The binder covered an exposed strand of an ABM domain-containing protein from Leifsonia shinshuensis, along with the loop leading into it and the helical surface alongside. All structures and outcomes here came from a prediction model, and real binding may differ.

Target sequence: MSVIVVMKVPVDVDVFMRTLTERADEYERMQALAQAAGGRSHRYATGDGSGFLIDEWTSVDAFKGFFRRDDVVAFMASVGVDTDAERLILIGDAIDSPDRYDLNPAPATARLATTAAPGGASTAP

Starting binder, a 65-residue minibinder: LPSRRLLRRIRQRVPAGDVMLMFRATDPVTGSSEMVDVDIKSKKPIDVEVYAYPDGGKLVVEVEQ

The two are predicted to dock like this:
Amino acid sequence: MSVIVVMKVPVDVDVFMRTLTERADEYERMQALAQAAGGRSHRYATGDGSGFLIDEWTSVDAFKGFFRRDDVVAFMASVGVDTDAERLILIGDAIDSPDRYDLNPAPATARLATTAAPGGASTAP
Amino acid sequence: LPSRRLLRRIRQRVPAGDVMLMFRATDPVTGSSEMVDVDIKSKKPIDVEVYAYPDGGKLVVEVEQ
Repeated sequence: MSVIVVMKVPVDVDVFMRTLTERADEYERMQALAQAAGGRSHRYATGDGSGFLIDEWTSVDAFKGFFRRDDVVAFMASVGVDTDAERLILIGDAIDSPDRYDLNPAPATARLATTAAPGGASTAP
Repeated sequence: LPSRRLLRRIRQRVPAGDVMLMFRATDPVTGSSEMVDVDIKSKKPIDVEVYAYPDGGKLVVEVEQ
């Protein structure tokens, strides 16, 4: 049974947004590492000094294992996440519902990170 | 606990449900640093305090509600 995780982290939003385009290859590498570790889906959002990660993972343990990696934590710091700040993660069981949908399939520069998971590791143990 | 050499002290209101708090604990005496997490589960929003300190050559993490 998979899980949905929501993580909010302090981030330099201008740095983060710039790196999404300028360092896209690194985000694509992180996406591949996350998928190999159990990441099923990944989305970013930002709001006033915070970054948000909304993910589906095969398990909480897979999520924790990926987030513990030193290389993932270092990448998050390099893209503007304050990795010294504590992070709150909300966890729920993934469920189906008749009103699930996603109308956002088209690629765009800002959407290069929809499957990349550099933010997914900002809270690794 | 006040007599311990604290590496972190976190006061956090957490919502109901399954919640994880992740943070870095760095010991300036030994130079070691690690990412740690604690799981918190409650039926109502609660205030927690989380302490991290060295003891016996290992990192101890305690959660109080």

The binder's second strand paired with target residues R87 to I91 through backbone hydrogen bonds. Its first strand lay near target D84 and E86, and its third faced the helices. Each mutant was built on, and compared with, the best design so far, called the reference. All changes were made in the binder.

## Mutant 1: F23->H

F23, in the second strand, packed against target E86. Replacing it brought a large predicted loss. The model could not place this mutant confidently, so its contacts were uncertain. Histidine is smaller and more polar, and may have been a poor substitute for the nonpolar ring.

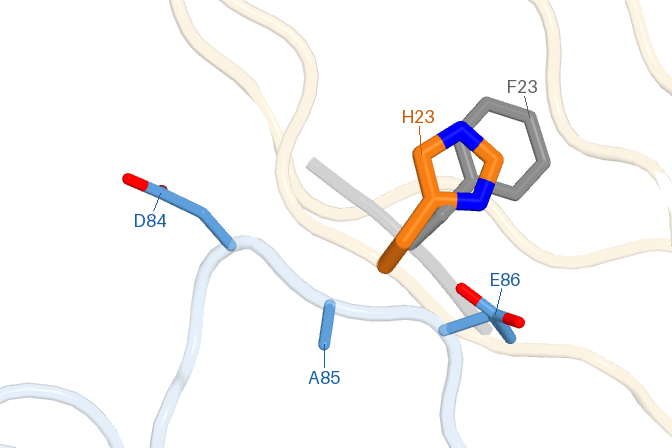
F23->H near target D84, A85 and E86, with the old side chain gray, the new one orange and target residues blue. Each close-up shows one of several predicted models, with close polar atoms joined by dashes; the text goes by what most predictions agree on, which may be fewer bonds.

## Mutant 2: P15->M and M22->F

P15, in a loop, grazed target L88 and L90, while M22, in the second strand, lay against target F67, R87 and I89. The pair underperformed in silico. M15 made no steady contact. F22 added target R68, but binder D18 lost its packing on target I91, and binder R24 its hydrogen bond to target T83. The rigid ring may have shifted the strand, or losing proline may have loosened the loop.

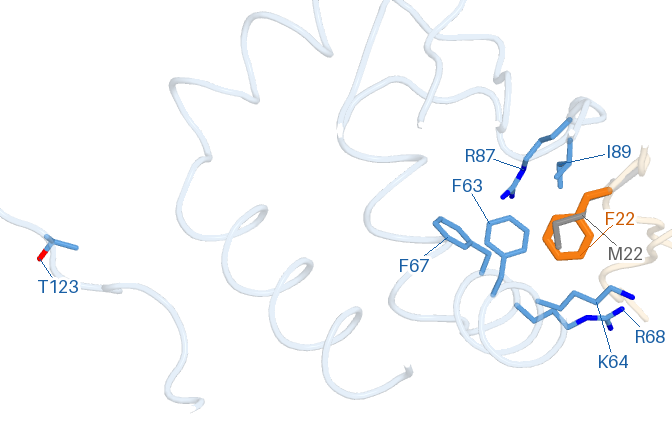
M22->F among target F63, K64, F67, R68, R87 and I89.

## Mutant 3: R8->G and Q12->R

In the first strand, R8 hydrogen-bonded to the backbone of target D84 and formed a salt bridge with target E86. Q12 only brushed target E86 and L88. The result was a predicted loss. R12 took up a salt bridge with E86 and packed on L88, but G8 held nothing and binder R24 again let go of target T83. A relocated charge apparently could not replace both of R8's interactions.

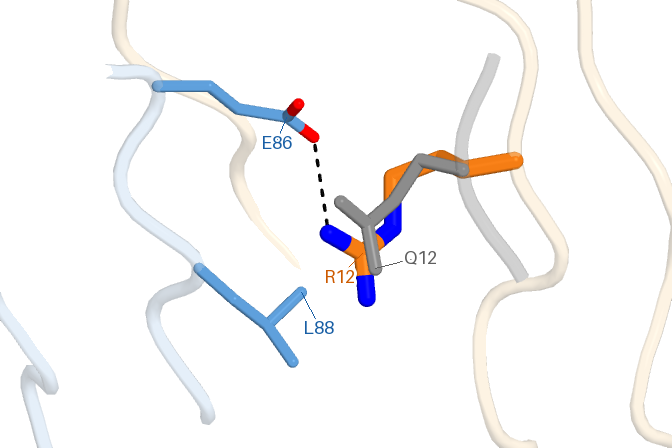
Q12->R beside target E86 and L88.

## Mutant 4: D18->L and L21->W

Both residues sat in the second strand, D18 packing and pairing backbones with target I91, and L21 resting on target E86 and L88. This mutant underperformed badly in silico. No reliable binding arrangement emerged. Tryptophan may have been too bulky for the middle of the paired strand, though the two changes could not be separated.

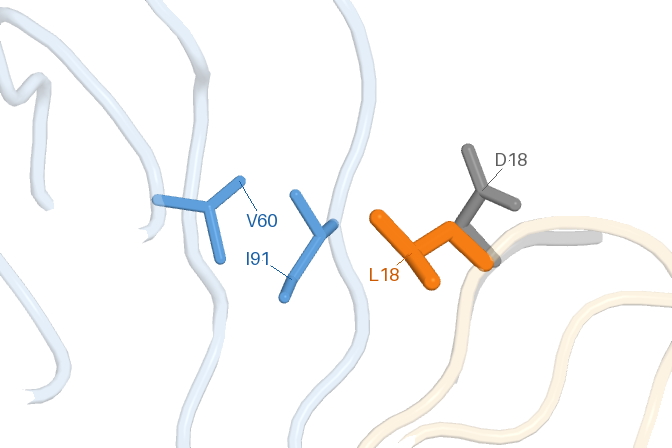
D18->L near target V60 and I91.

## Mutant 5: D18->Q and F23->Y

D18 lay against target I91, and F23 against target E86. Changing both gave a predicted loss. Q18 and Y23 kept the same partners, including the backbone bond to I91, so the contacts did not explain the result.

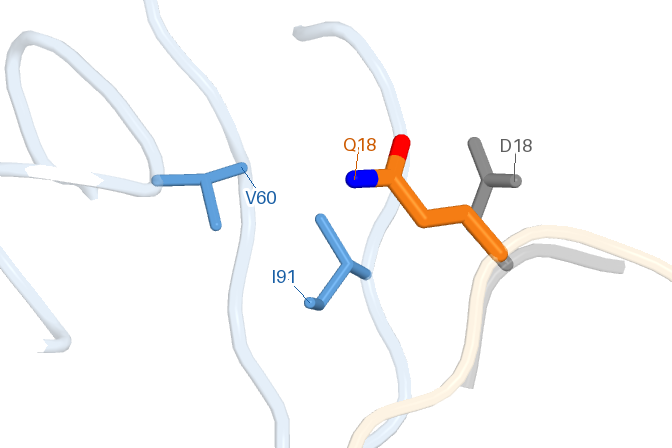
D18->Q near target V60 and I91.

## Mutant 6: M20->I

M20, in the second strand, packed among target F63, K64, I89 and I91 and paired its backbone with I89. The mutant outperformed the reference in silico and replaced it. I20 kept all those contacts. Isoleucine is less flexible than methionine and favors strands, so it plausibly steadied the pairing while still covering this largely hydrophobic patch.

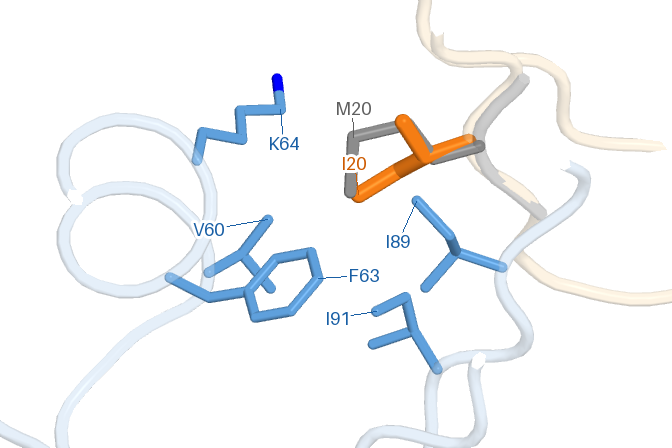
M20->I among target V60, F63, K64, I89 and I91.

## Mutant 7: R8->Y

R8 held the backbone of target D84 and the charge of target E86. A predicted loss followed this single change. Y8 scarcely reached E86, and binder L21 came off target L88. This acidic loop seemed to need arginine's positive charge and hydrogen-bonding reach.

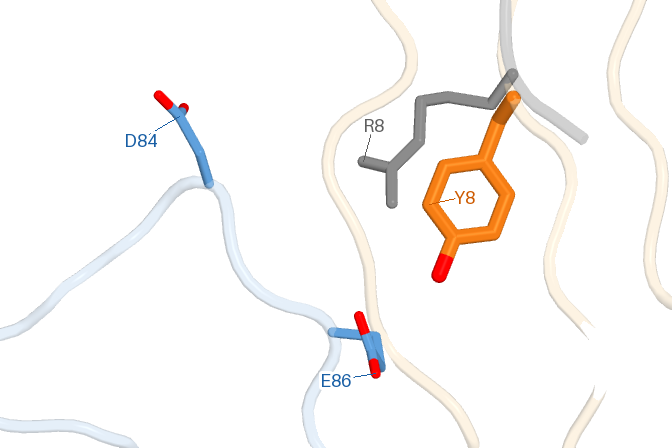
R8->Y beside target D84 and E86.

## Mutant 8: L21->F and D39->N

L21 rested on target E86 and L88, and D39, in the third strand, formed a salt bridge with target K64. Together the changes underperformed in silico. F21 kept both partners and binder P15 settled on L88, but N39 offered K64 only a hydrogen bond. Giving up the charge pair was one likely cost, and the larger ring may have been another.

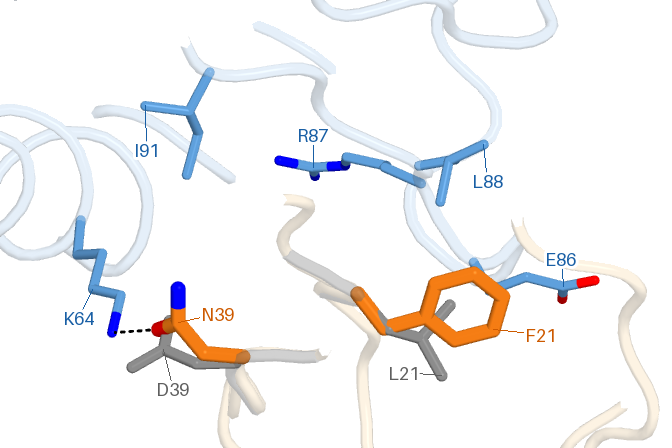
L21->F and D39->N with target K64, E86 and L88.

## Mutant 9: M35->I and D37->F

These third-strand residues faced the helices. In the reference, M35 packed on target R68 and V73, with a backbone hydrogen bond to R68. D37 packed on target K64 and formed salt bridges with K64 and R68. The pair produced a predicted gain and was carried forward.

I35 kept the packing without the hydrogen bond. F37 lay against target K64, F67 and R68, while binder I20 lost touch with K64. Lysine and arginine have long hydrocarbon stems, and covering these and F67 with a ring may have outweighed the lost salt bridges. Neither change was tested alone.

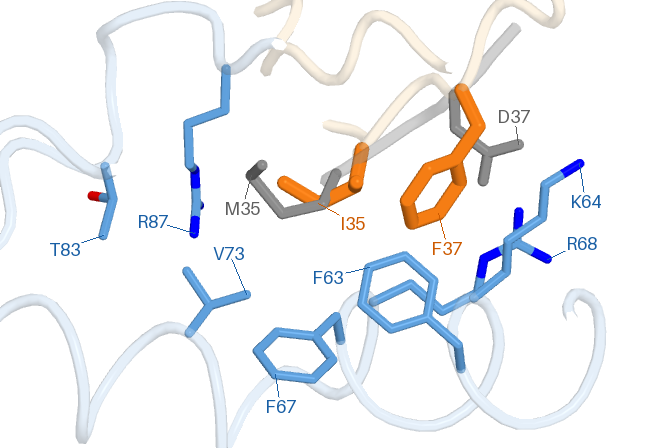
M35->I and D37->F with target K64, F67, R68 and V73.

## Mutant 10: R8->G and P15->I

R8 still bound target D84 and E86, and P15 lightly touched target L88 and L90. The predicted loss was large. Neither new residue made steady contact, and binder L21 slipped off E86. Glycine removed the charged anchor and probably made the first strand more flexible, though the loop change may have contributed too.

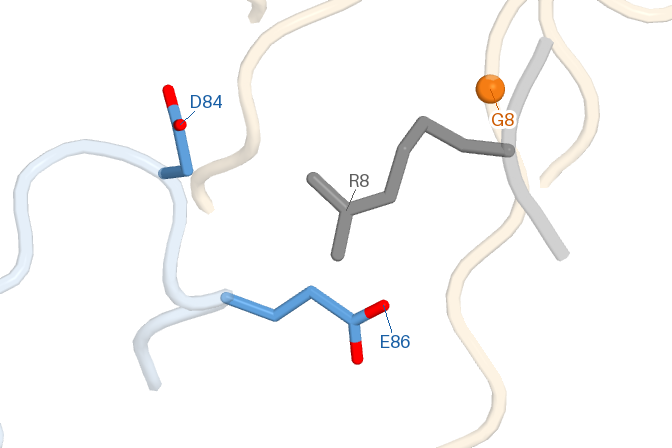
R8->G beside target D84 and E86.

## Mutant 11: R8->N and L21->W

Both old residues met target E86, with R8 also reaching target D84 and L21 also covering target L88. The mutant underperformed in silico by a wide margin. N8 had no stable partner, and W21 kept only L88. Asparagine was probably too short, as well as uncharged, and E86 lost two partners at once.

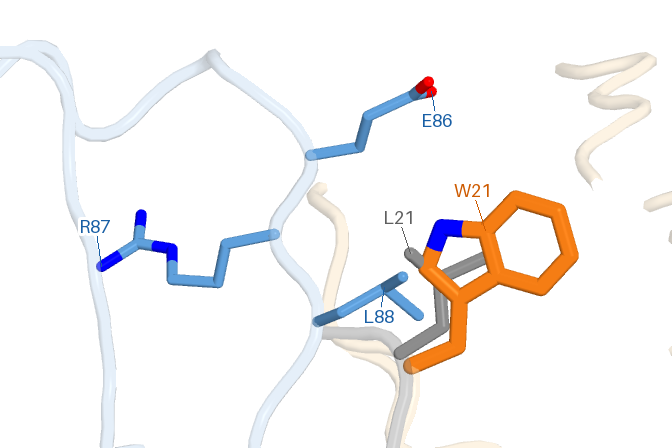
L21->W beside target E86, R87 and L88.

## Mutant 12: R13->I

R13, in the first strand, had only a glancing contact with target L88. The prediction was essentially unchanged, and the reference stayed. I13 was equally distant, suggesting that this side chain contributed little to the interface.

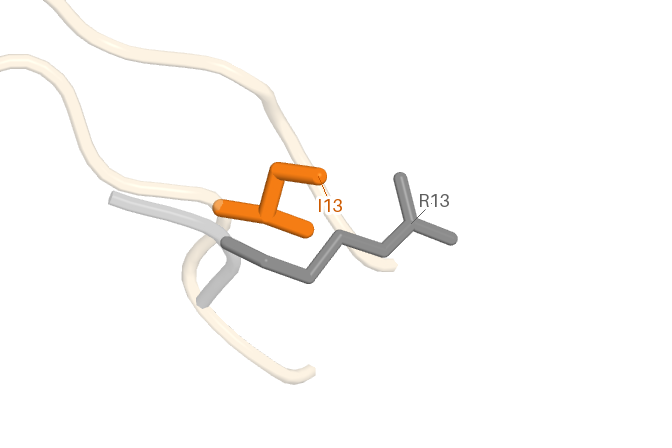
R13->I, with no target residue close enough to be drawn.

## Mutant 13: Q12->A and F23->Y

Q12 by now packed on target L88, and F23 remained on target E86. The model returned a predicted loss. A12 was too short to keep its contact, while Y23 stayed on E86. Uncovering L88 could account for the result, but tyrosine at 23 had also been part of mutant 5, so its hydroxyl may have been unwelcome.

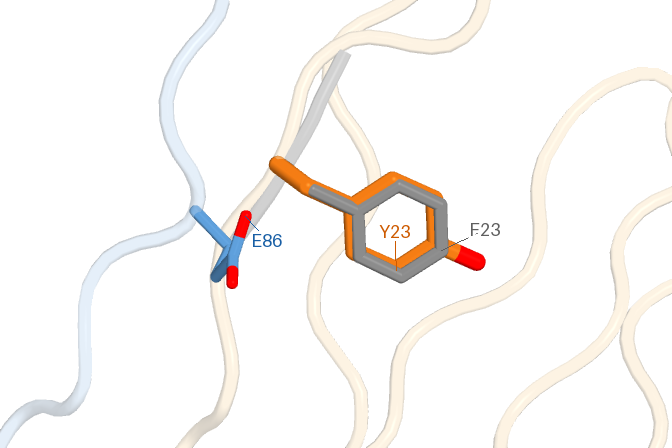
F23->Y beside target E86.

## Mutant 14: D18->Y and I35->Q

In the reference, D18 made only its backbone bond with target I91, and I35 packed on target R68 and V73. This pair outperformed in silico and became the new reference.

Y18 kept the bond and packed on target V60 and I91, while Q35 retained both of its position's partners. Binder M22 gained target M7. Binder R24 traded its hydrogen bond to target T83 for a salt bridge with target D70 and packing on V73. Covering the hydrophobic V60 with a ring was a plausible benefit, although Q35 and these rearrangements may have shared the credit.

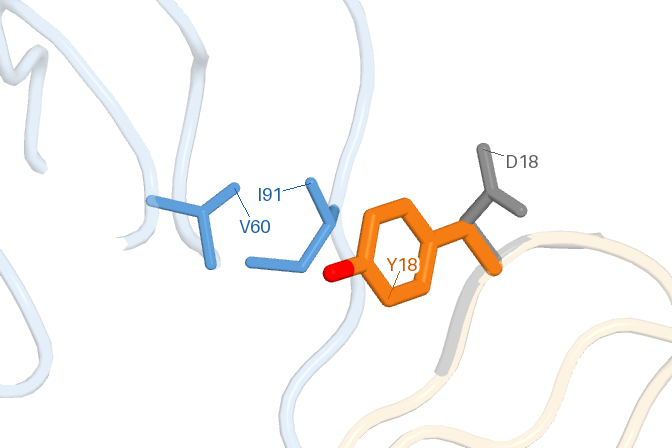
D18->Y beside target V60 and I91.

## Mutant 15: Y18->I

Y18 spanned target V60 and I91. Swapping it alone led to a predicted loss. I18 preserved the backbone bond and packing with I91 but no longer reached V60. This suggested that tyrosine's reach mattered and that hydrophobicity alone was not enough.

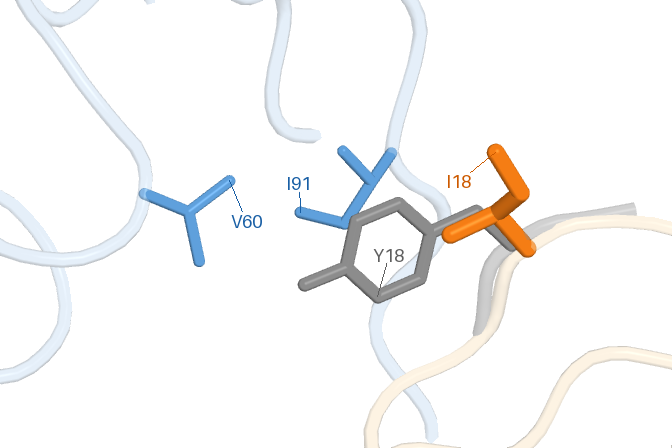
Y18->I beside target V60 and I91.

## Mutant 16: L21->M and M22->I

L21 lay on target E86 and L88, while M22 touched target M7, R87 and I89 and paired backbones with R87. The mutant underperformed in silico. M21 lost E86, and I22 lost M7. Binder R24 swung from target D70 and V73 to target D84, binder Q35 left target R68, and binder I20 regained target K64. Isoleucine had suited position 20 but may have been too short at 22, though the change at 21 could also have been responsible.

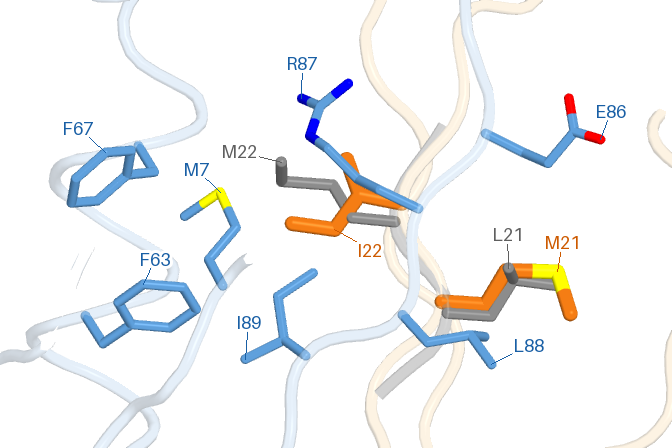
L21->M and M22->I with target M7, E86, R87, L88 and I89.

## The best design

Mutant 14 was the best overall, carrying D18->Y, M20->I, M35->Q (by way of isoleucine) and D37->F. It far outperformed the starting binder in silico, and its interface was predicted with confidence.

Final binder: LPSRRLLRRIRQRVPAGYVILMFRATDPVTGSSEQVFVDIKSKKPIDVEVYAYPDGGKLVVEVEQ

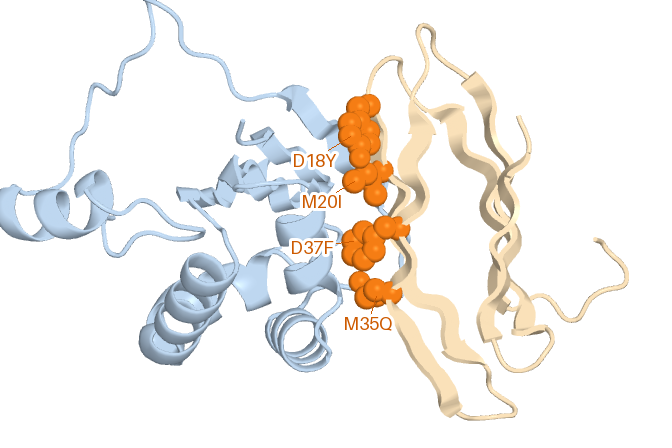
The whole final complex, with the target pale blue, the binder pale orange and side chains that differ from the start as orange spheres.

## What the target wanted

The predictions favored a binder strand paired with the target's edge, with backbone bonds from positions 18, 20 and 22 to target I91, I89 and R87. On the side facing the helices, they favored a long aromatic at 18 to reach target V60 and isoleucine at 20 over target I89 and I91. Methionine at 22 fared better than phenylalanine or isoleucine, though only paired changes tested it.

Around target D84, E86 and L88, the model preferred arginine at 8, leucine at 21 and phenylalanine at 23, with I10, Q12 and V19 adding packing. Against the helices, the best design used phenylalanine at 37 on target K64, F67 and R68, and glutamine at 35 on target R68 and V73. Binder D39 and R24 supplied opposite charges to target K64 and D70.

The predictions argued most clearly against removing R8, putting histidine at 23 or trading Y18 for a shorter aliphatic residue. Large rings at 21, tyrosine at 23, a neutral residue at 39 and replacing P15 also accompanied predicted losses, but always alongside another change.